# Fitting an antibody Fv to the helix and strand edge of SUMO

This site on small ubiquitin-related modifier (SUMO) poses a mixed chemical problem. A helix lies beside a β-strand, with greasy side chains between them and lysines, glutamates and glutamines all around. A binder has to cover the nonpolar surface while compensating any polar groups it takes away from water.

Target sequence: NDHINLKVVGQDGSEVQFKIKRHTPLSKLMKAYCEHQGLPMRQITFQFDGQPINETDTPAQLEMEDEDTIDVFQQQTRGVY

Starting Fv: VH: EVQLQESGPSLVKPSQTLSLTCSVTGDSDPDKLYSWIRKFPGNKLEYMGYILDTIAMHYHPSLKSRISITRDTSKNQYYLQLNSVTTEDTATYYCARFPFEYWGQGTSVTVSS VL: DIVLTQSPATLSVTPGDSVSLSCRASQSVSNKLHWYQQKSHESPRLLIKYTNTLESGIPSRFSGSGSGTDFTLSINSVETEDFGMYFCQQTGGANTTFGGGTKLEIK

Structure prediction before any mutation:
């Protein structure tokens, strides 16, 4: 009960699952996802229930439950930043 | 330079828990991803999962119900626990650091009565 | 999971030959395809990362190419130390997967 499993779903339908403590900032999960996928974090938005996840949000604060889904969207911008 | 070494039992009985340790020297960076990979007889490699620091973990779905990967920061060691093993878990187990330029030498585990 | 199919399964060559090893992915993995060498009783050794980036300390006779679903590892003038297993790995999909391997053996 100290940990929950969260699914991170990309726009291509891919799904990556993480086990994280309920009181850990989700920025740790977002960093791990981007590092493993080779994606630039600044070009990615993570959402839960249609709302952007902030760096300091925790699963407990967002009332996430086991097997909840986080959606990943790549922001298309002109040029590299 | 970074060195990884796996340790643990070479023989485990079916239905028991396999517990392995990955000892890391030369790297204490908590922002690196550490993974467990195993190689079955017949040269098939299976990615098992990874951990970032002590708080973000990913497990292959086929193992999710039986696997745990953890870290002890004071010893700079990473641990694999695999519950309810069967003979199909017989393999050489490796720890590695993403993007997998550093691998341990591997530890052979046989699951047999 | 994304399936990586390596071909051929076995490649028998004489030292000095140049060879190409194929890895095909069931879905696009962008450039996130890596190549490893593994000799008997040794751990895998990273050769090429992200399709075509040679890992430090790897001889320049190794090179990688491809994109999306079709990838190639090339060895120019095979040396006796090159015999062994070669695996491709993708990190672009939901779960990391490896190919079944190509055995490079002396003819």

Every structure here was computed, and every effect on binding came from a structure prediction model's assessment of the interface, with nothing measured. Numbering runs sequentially along each chain, without an antibody numbering scheme. Binder residues are labelled heavy-chain or light-chain, as are the swaps in the headings.

At the start, heavy-chain CDR-H2 spanned the target's strand and helix, CDR-H1 and CDR-H3 lay against the helix, and the light chain reached the helix's end at target Q37. A script chose the swaps, and each trial was built on and compared with the incumbent, the best design up to that point.

## Trial 1: heavy-chain A56V + light-chain T91L

Heavy-chain A56, in CDR-H2, only grazed target K19, K28 and A32. Light-chain T91, in CDR-L3, made similarly faint contact with target H36 and Q37. Together the swaps were predicted to strengthen binding greatly, and both entered the incumbent.

The valine packed against target F18, I20, K28 and L29, while the leucine remained as peripheral as the threonine. Heavy-chain F98 also gained contact with target E35. Filling the hydrophobic groove between strand and helix is a plausible explanation, but neither swap was tested alone.

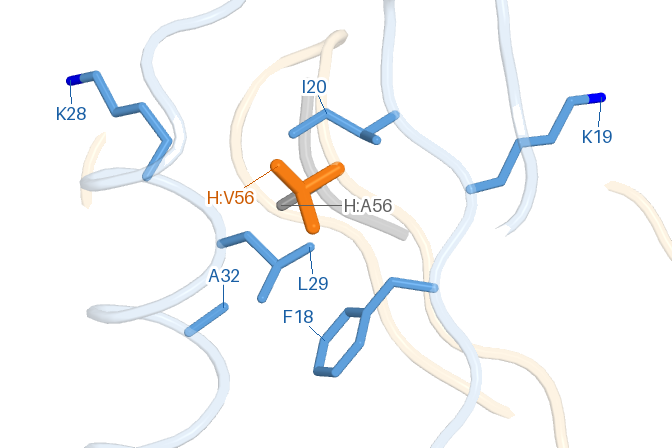
Heavy-chain A56V near target F18, I20, K28 and L29, with the old side chain in gray, the new one in orange and target residues in blue. In every panel, a dashed line is a polar contact in that particular model; the text follows the consensus of the predictions, so the two can differ.

## Trial 2: heavy-chain L52G

Heavy-chain L52, in CDR-H2, rested against K28 on the target helix. Glycine here was computed to be highly unfavorable.

The position lost any consistent contact with the target. A lysine's hydrocarbon stem offers useful packing surface, and removing the leucine probably left it uncovered.

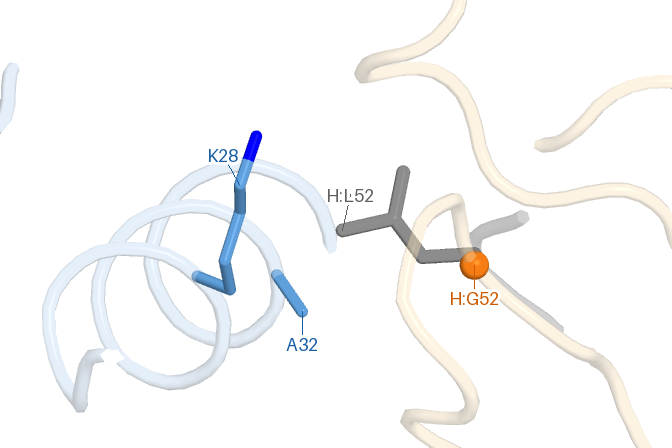
Heavy-chain L52G beside target K28 and A32.

## Trial 3: heavy-chain L52P

Proline next replaced the leucine that lay on target K28. The design was far inferior by the score.

No reliable bound arrangement emerged, so contacts cannot explain the result. Proline is nonpolar, but it restricts the backbone and lacks an amide hydrogen, which may have disturbed the loop.

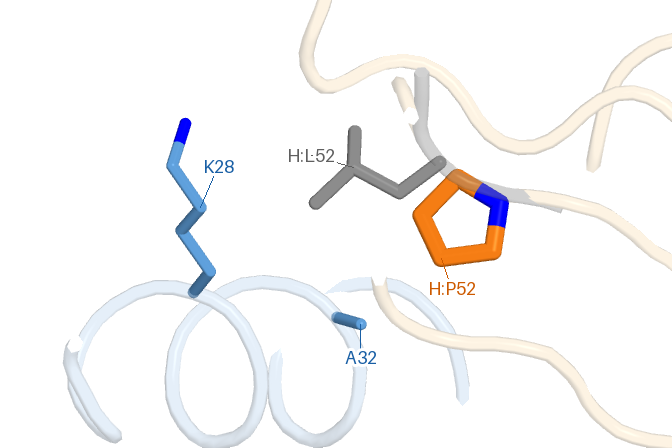
Heavy-chain L52P with target K28 and A32.

## Trial 4: heavy-chain Y50R

The ring of heavy-chain Y50, in CDR-H2, contacted target F18 and H36. Arginine was predicted to impair binding severely.

The complex could not be modelled with confidence. Presumably a flexible, charged side chain was a poor substitute for a flat ring among the target's aromatic residues.

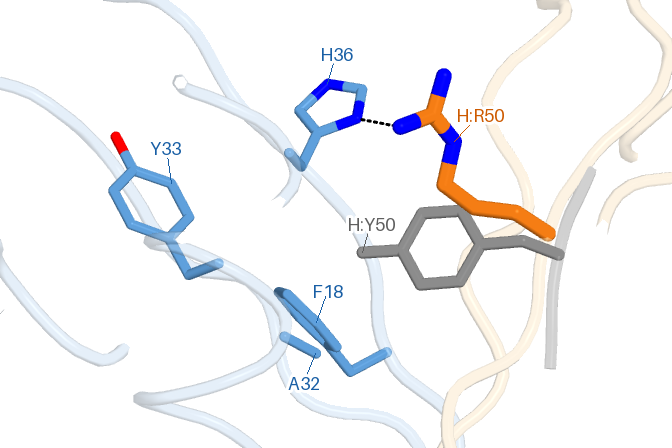
Heavy-chain Y50R near target F18, A32, Y33 and H36.

## Trial 5: heavy-chain L52W

This swap exchanged the leucine against target K28 for a much larger hydrophobe. Predicted binding weakened sharply.

The tryptophan lay on target K31 and A32 instead. Heavy-chain M57 gained contact with A32, but heavy-chain D31 lost its packing on K31 and heavy-chain L33 lost A32. The bulky ring seems to have displaced its neighbors, suggesting that shape mattered as well as greasiness.

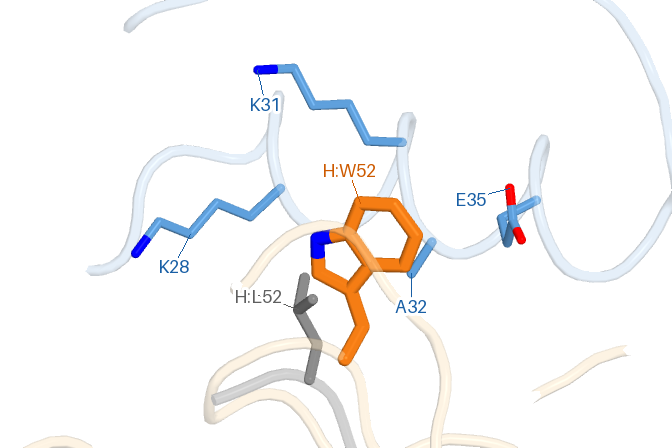
Heavy-chain L52W among target K28, K31, A32 and E35.

## Trial 6: heavy-chain L52N

Asparagine offered a polar side chain of roughly leucine's size at the contact with target K28. It was computed to be strongly unfavorable.

The amide found no stable partner on the target. Heavy-chain T54 moved onto K28, while heavy-chain D31 and I55 lost packing on target K31 and T24, respectively. Similar size apparently could not replace a nonpolar surface.

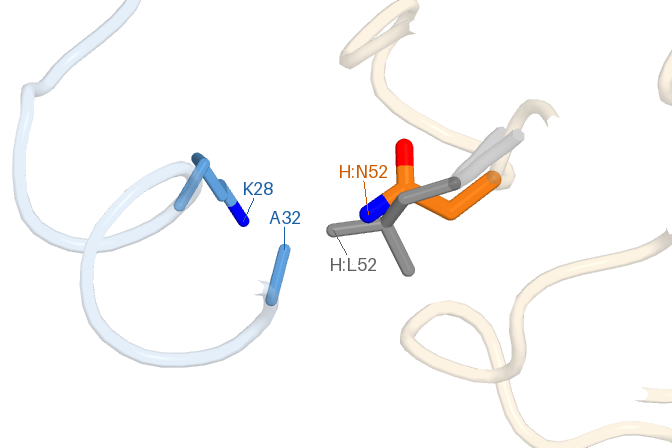
Heavy-chain L52N next to target K28 and A32.

## Trial 7: heavy-chain M57E

Heavy-chain M57, in CDR-H2, packed against K19 on the target strand and formed a backbone-to-backbone hydrogen bond with it. Glutamate was predicted to improve binding and was carried forward.

Both interactions persisted. Elsewhere, target H36 gained a hydrogen bond from heavy-chain Y50, packing from heavy-chain H58 and a backbone hydrogen bond with light-chain A94. An acid should suit a neighboring lysine, but no salt bridge appeared, so the benefit may have come from better seating around H36.

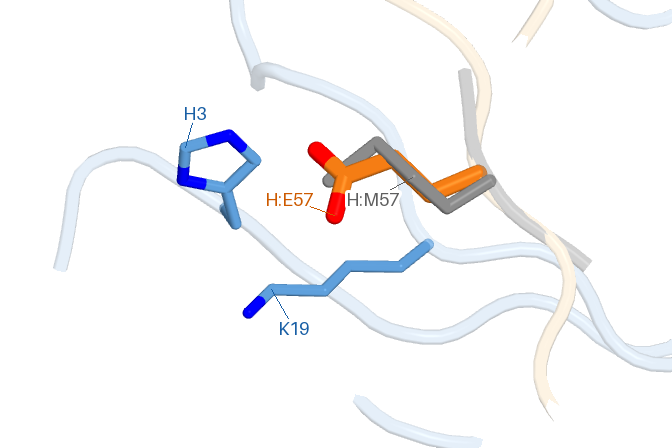
Heavy-chain M57E near target H3 and K19.

## Trial 8: heavy-chain L52K

Lysine put a positive charge where leucine had contacted target K28. By the score, this variant was much inferior to the incumbent.

It packed on target A32 and formed a salt bridge with E35, and heavy-chain L33 and H58 picked up other contacts. However, heavy-chain D31 lost its packing on target K31, and the Y50 hydrogen bond and H58 packing at target H36 disappeared. The new ion pair probably could not repay those losses and the vacated K28 contact.

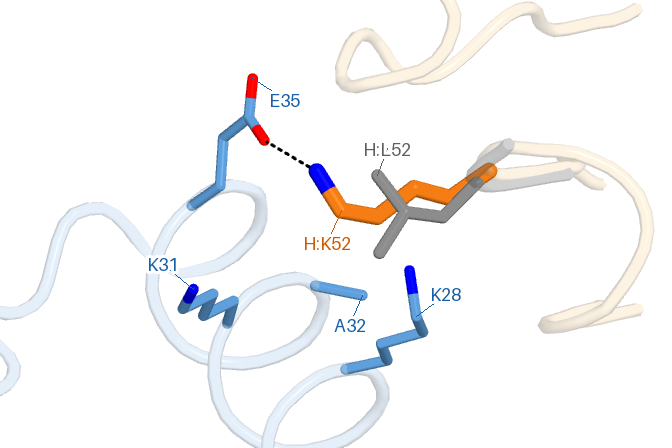
Heavy-chain L52K with target K28, K31, A32 and E35.

## Trial 9: heavy-chain H58L

Heavy-chain H58, in CDR-H2, touched both target F18 and H36. Leucine was predicted to weaken binding substantially.

Its contacts shifted to target V16 and Q17. Heavy-chain E57 gained a salt bridge with target K19 and light-chain L91 reached target H36, but light-chain A94 lost its hydrogen bond there. The flat imidazole likely spanned strand and helix in a way that the branched leucine could not.

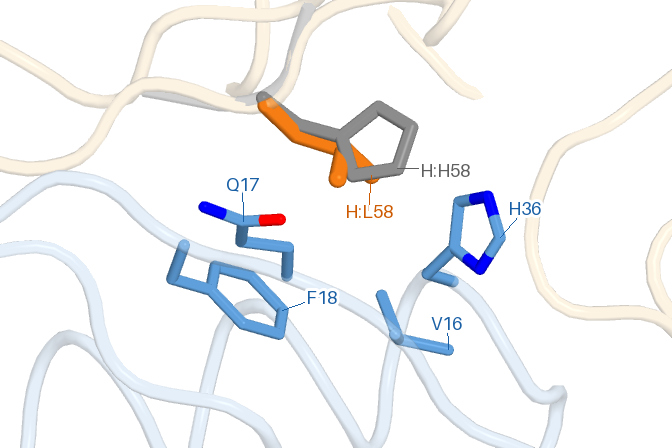
Heavy-chain H58L beside target V16, Q17, F18 and H36.

## Trial 10: light-chain K32Y

Light-chain K32, in CDR-L1, hydrogen-bonded to the backbone of target Q37. Tyrosine was computed to be unfavorable.

It packed on target G38 and bonded to that residue's backbone instead. Heavy-chain Y50 traded its hydrogen bond with target H36 for one to the A32 backbone, and heavy-chain D31 lost packing on target K31. Giving up the Q37 bond may have helped unsettle the wider interface.

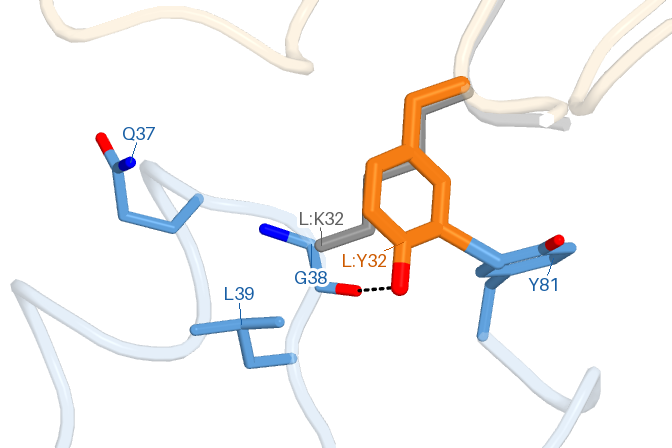
Light-chain K32Y near target Q37, G38, L39 and Y81, with the old binder laid onto the new pose.

## Trial 11: light-chain K32R

Arginine was then tried in place of the lysine bonded to the target Q37 backbone. The resulting design was superior by the score and became the incumbent.

It kept that bond, added one to the Q37 side chain, and packed against target G38 and L39. Helix ends expose backbone carbonyls, and a flat hydrogen-bond donor probably served them well while also covering the adjoining loop.

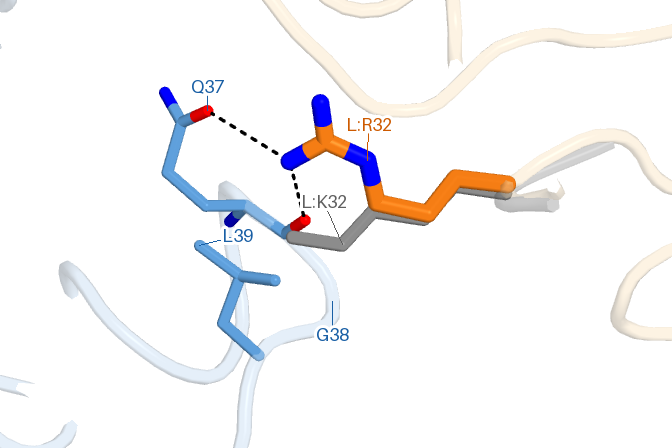
Light-chain K32R near target Q37, G38 and L39, with the old binder laid onto the new pose.

## Trial 12: light-chain L91Q

By this stage, light-chain L91 lay against target G38. Glutamine was predicted to strengthen binding and was retained.

Its amide hydrogen-bonded to the target E35 backbone, and light-chain G93 gained a backbone hydrogen bond with target H36. Heavy-chain I55 lost a backbone bond with target K21, and light-chain R32 lost contact with target L39. On balance, satisfying the helix's exposed backbone appears to have been worth more than covering it with a hydrophobe.

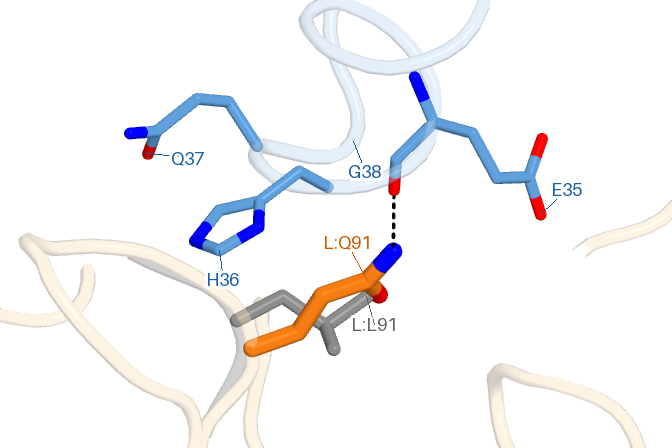
Light-chain L91Q beside target E35, H36, Q37 and G38.

## Trial 13: light-chain G93S

Light-chain G93, in CDR-L3, used its backbone to hydrogen-bond with target H36 and Q37. Serine was predicted to impair binding badly.

Those bonds vanished, leaving only a glancing contact with Q37. Glycine may have allowed a close approach or backbone conformation that even a small side chain prevented.

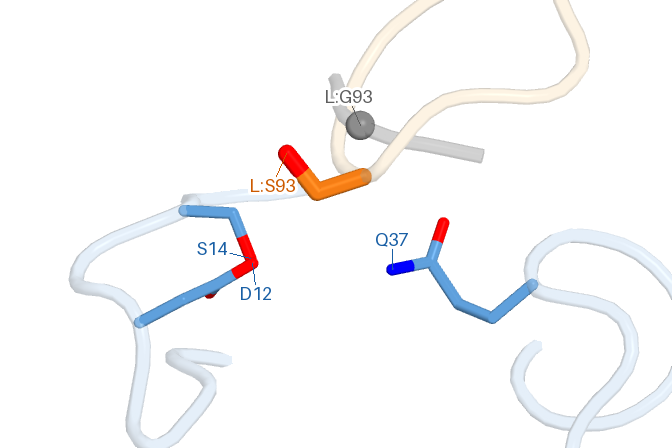
Light-chain G93S near target D12, S14 and Q37.

## Trial 14: heavy-chain L52R

Heavy-chain L52 still leaned on target K28 when arginine was substituted. The swap was computed to be very unfavorable.

The modelled pose was too uncertain to interpret. A long cation beside target K28 and K31 could be repelled, but the explanation common to all these replacements is probably the loss of leucine's nonpolar fit.

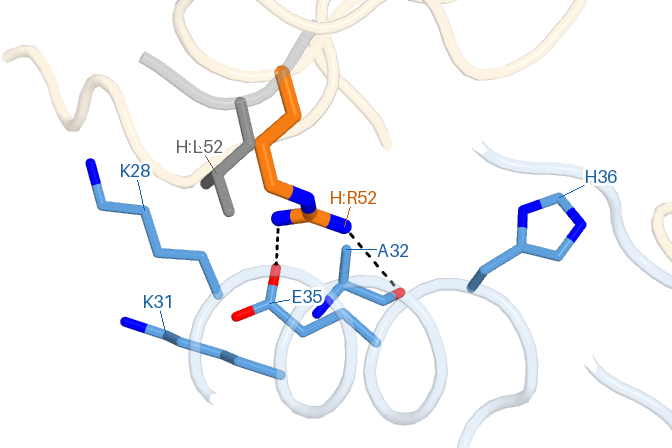
Heavy-chain L52R among target K28, K31, A32, E35 and H36.

## Trial 15: heavy-chain D31E

Heavy-chain D31, in CDR-H1, now formed a salt bridge with target K28 and packed against K31. Glutamate left predicted binding essentially unchanged, so aspartate stayed.

Both interactions survived. The flexible lysines could presumably accommodate an acid of either length.

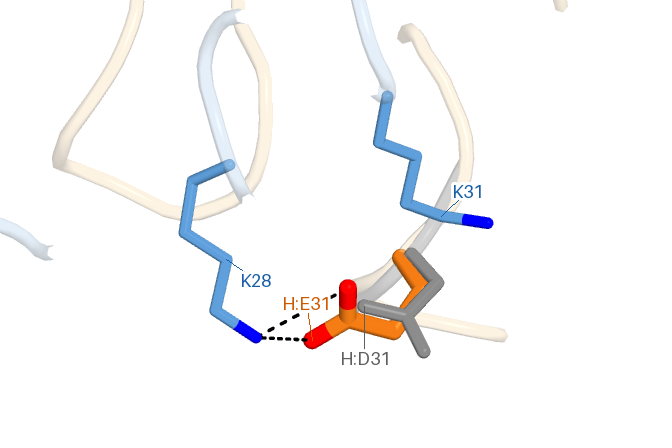
Heavy-chain D31E with target K28 and K31.

## Trial 16: light-chain R32H

Light-chain R32 bonded to the target Q37 backbone and rested on G38. Histidine was about level by the score, and the incumbent kept arginine.

The imidazole preserved both contacts and also bonded to the G38 backbone. Since histidine is often neutral, a full positive charge may matter less here than bonding to Q37 while covering G38.

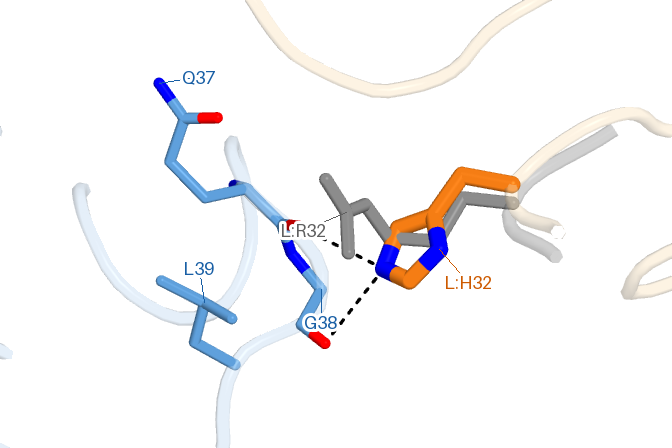
Light-chain R32H beside target Q37, G38 and L39.

## Trial 17: light-chain G92F

Light-chain G92, in CDR-L3, only brushed target H36 and Q37. Phenylalanine was predicted to weaken binding considerably.

The ring made little contact, skimming target D12 and Q37. Light-chain Q91 gained a bond to the target H36 backbone, but light-chain G93 lost its bond to Q37 and light-chain R32 lost packing on G38. The added bulk probably distorted the loop without finding a pocket.

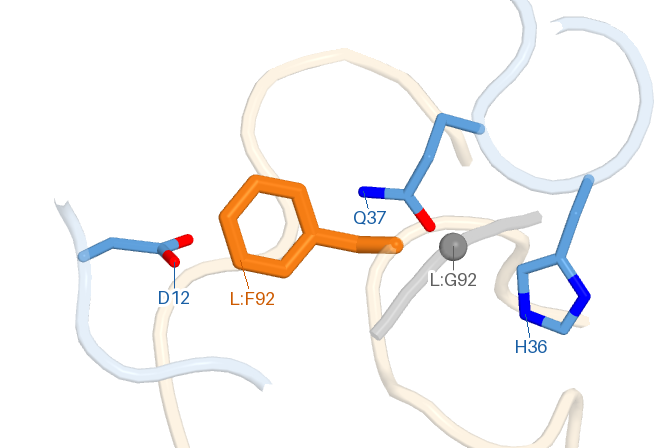
Light-chain G92F near target D12, H36 and Q37.

## Trial 18: light-chain Q91V

Light-chain Q91 hydrogen-bonded to the target E35 backbone. Valine was inferior by the score and was not kept.

It scarcely reached target H36. Heavy-chain Y50 also lost its packing on H36, and light-chain R32 lost its contacts with target Q37 and G38. As with leucine, the lack of a side-chain donor likely left the helix end less well held.

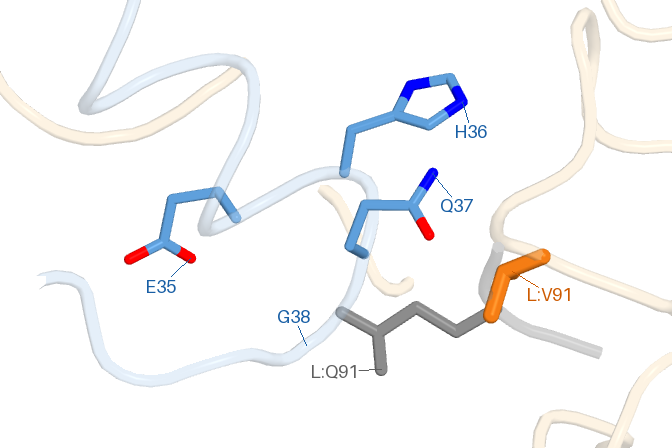
Light-chain Q91V with target E35, H36, Q37 and G38.

## The resulting design

The best design was the one from trial 12, carrying heavy-chain A56V + M57E and light-chain K32R + T91Q, the last reached by way of leucine. It was far superior to the start by the score, and its interface was predicted with confidence.

Final Fv: VH: EVQLQESGPSLVKPSQTLSLTCSVTGDSDPDKLYSWIRKFPGNKLEYMGYILDTIVEHYHPSLKSRISITRDTSKNQYYLQLNSVTTEDTATYYCARFPFEYWGQGTSVTVSS VL: DIVLTQSPATLSVTPGDSVSLSCRASQSVSNRLHWYQQKSHESPRLLIKYTNTLESGIPSRFSGSGSGTDFTLSINSVETEDFGMYFCQQQGGANTTFGGGTKLEIK

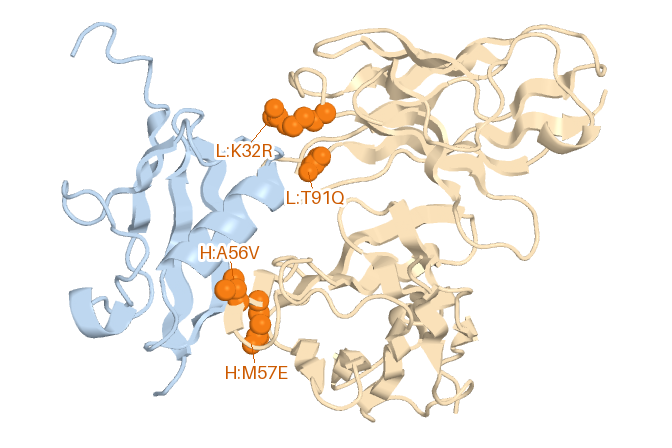
The whole final complex, with the target in pale blue, the binder in pale orange and side chains that differ from the start as orange spheres.

## What this target wants from a binder

Between strand and helix, the predictions favor closely fitted nonpolar and aromatic side chains. Heavy-chain L52 on target K28 outperformed every replacement tried, and heavy-chain Y50 and H58 supplied rings against target F18 and H36. Heavy-chain V56 occupied the groove by target F18, I20 and L29, though its individual contribution was never isolated.

Beside the target's lysines, the predictions support acids: glutamate at heavy-chain 57, whose backbone paired with K19, and either aspartate or glutamate at heavy-chain 31, facing K28.

At the helix end, target E35 through G38, they favor hydrogen-bond donors: glutamine at light-chain 91 and arginine or histidine at light-chain 32. The neighboring light-chain glycines, G92 and G93, seem best preserved so that the loop's backbone can approach closely.

The predictions argue against adding bulk at those glycines, putting hydrophobes at light-chain 91 or tyrosine at light-chain 32, and trading the fitted heavy-chain packing for charge. Designs that gained a salt bridge while disrupting that packing were still computed to be much worse.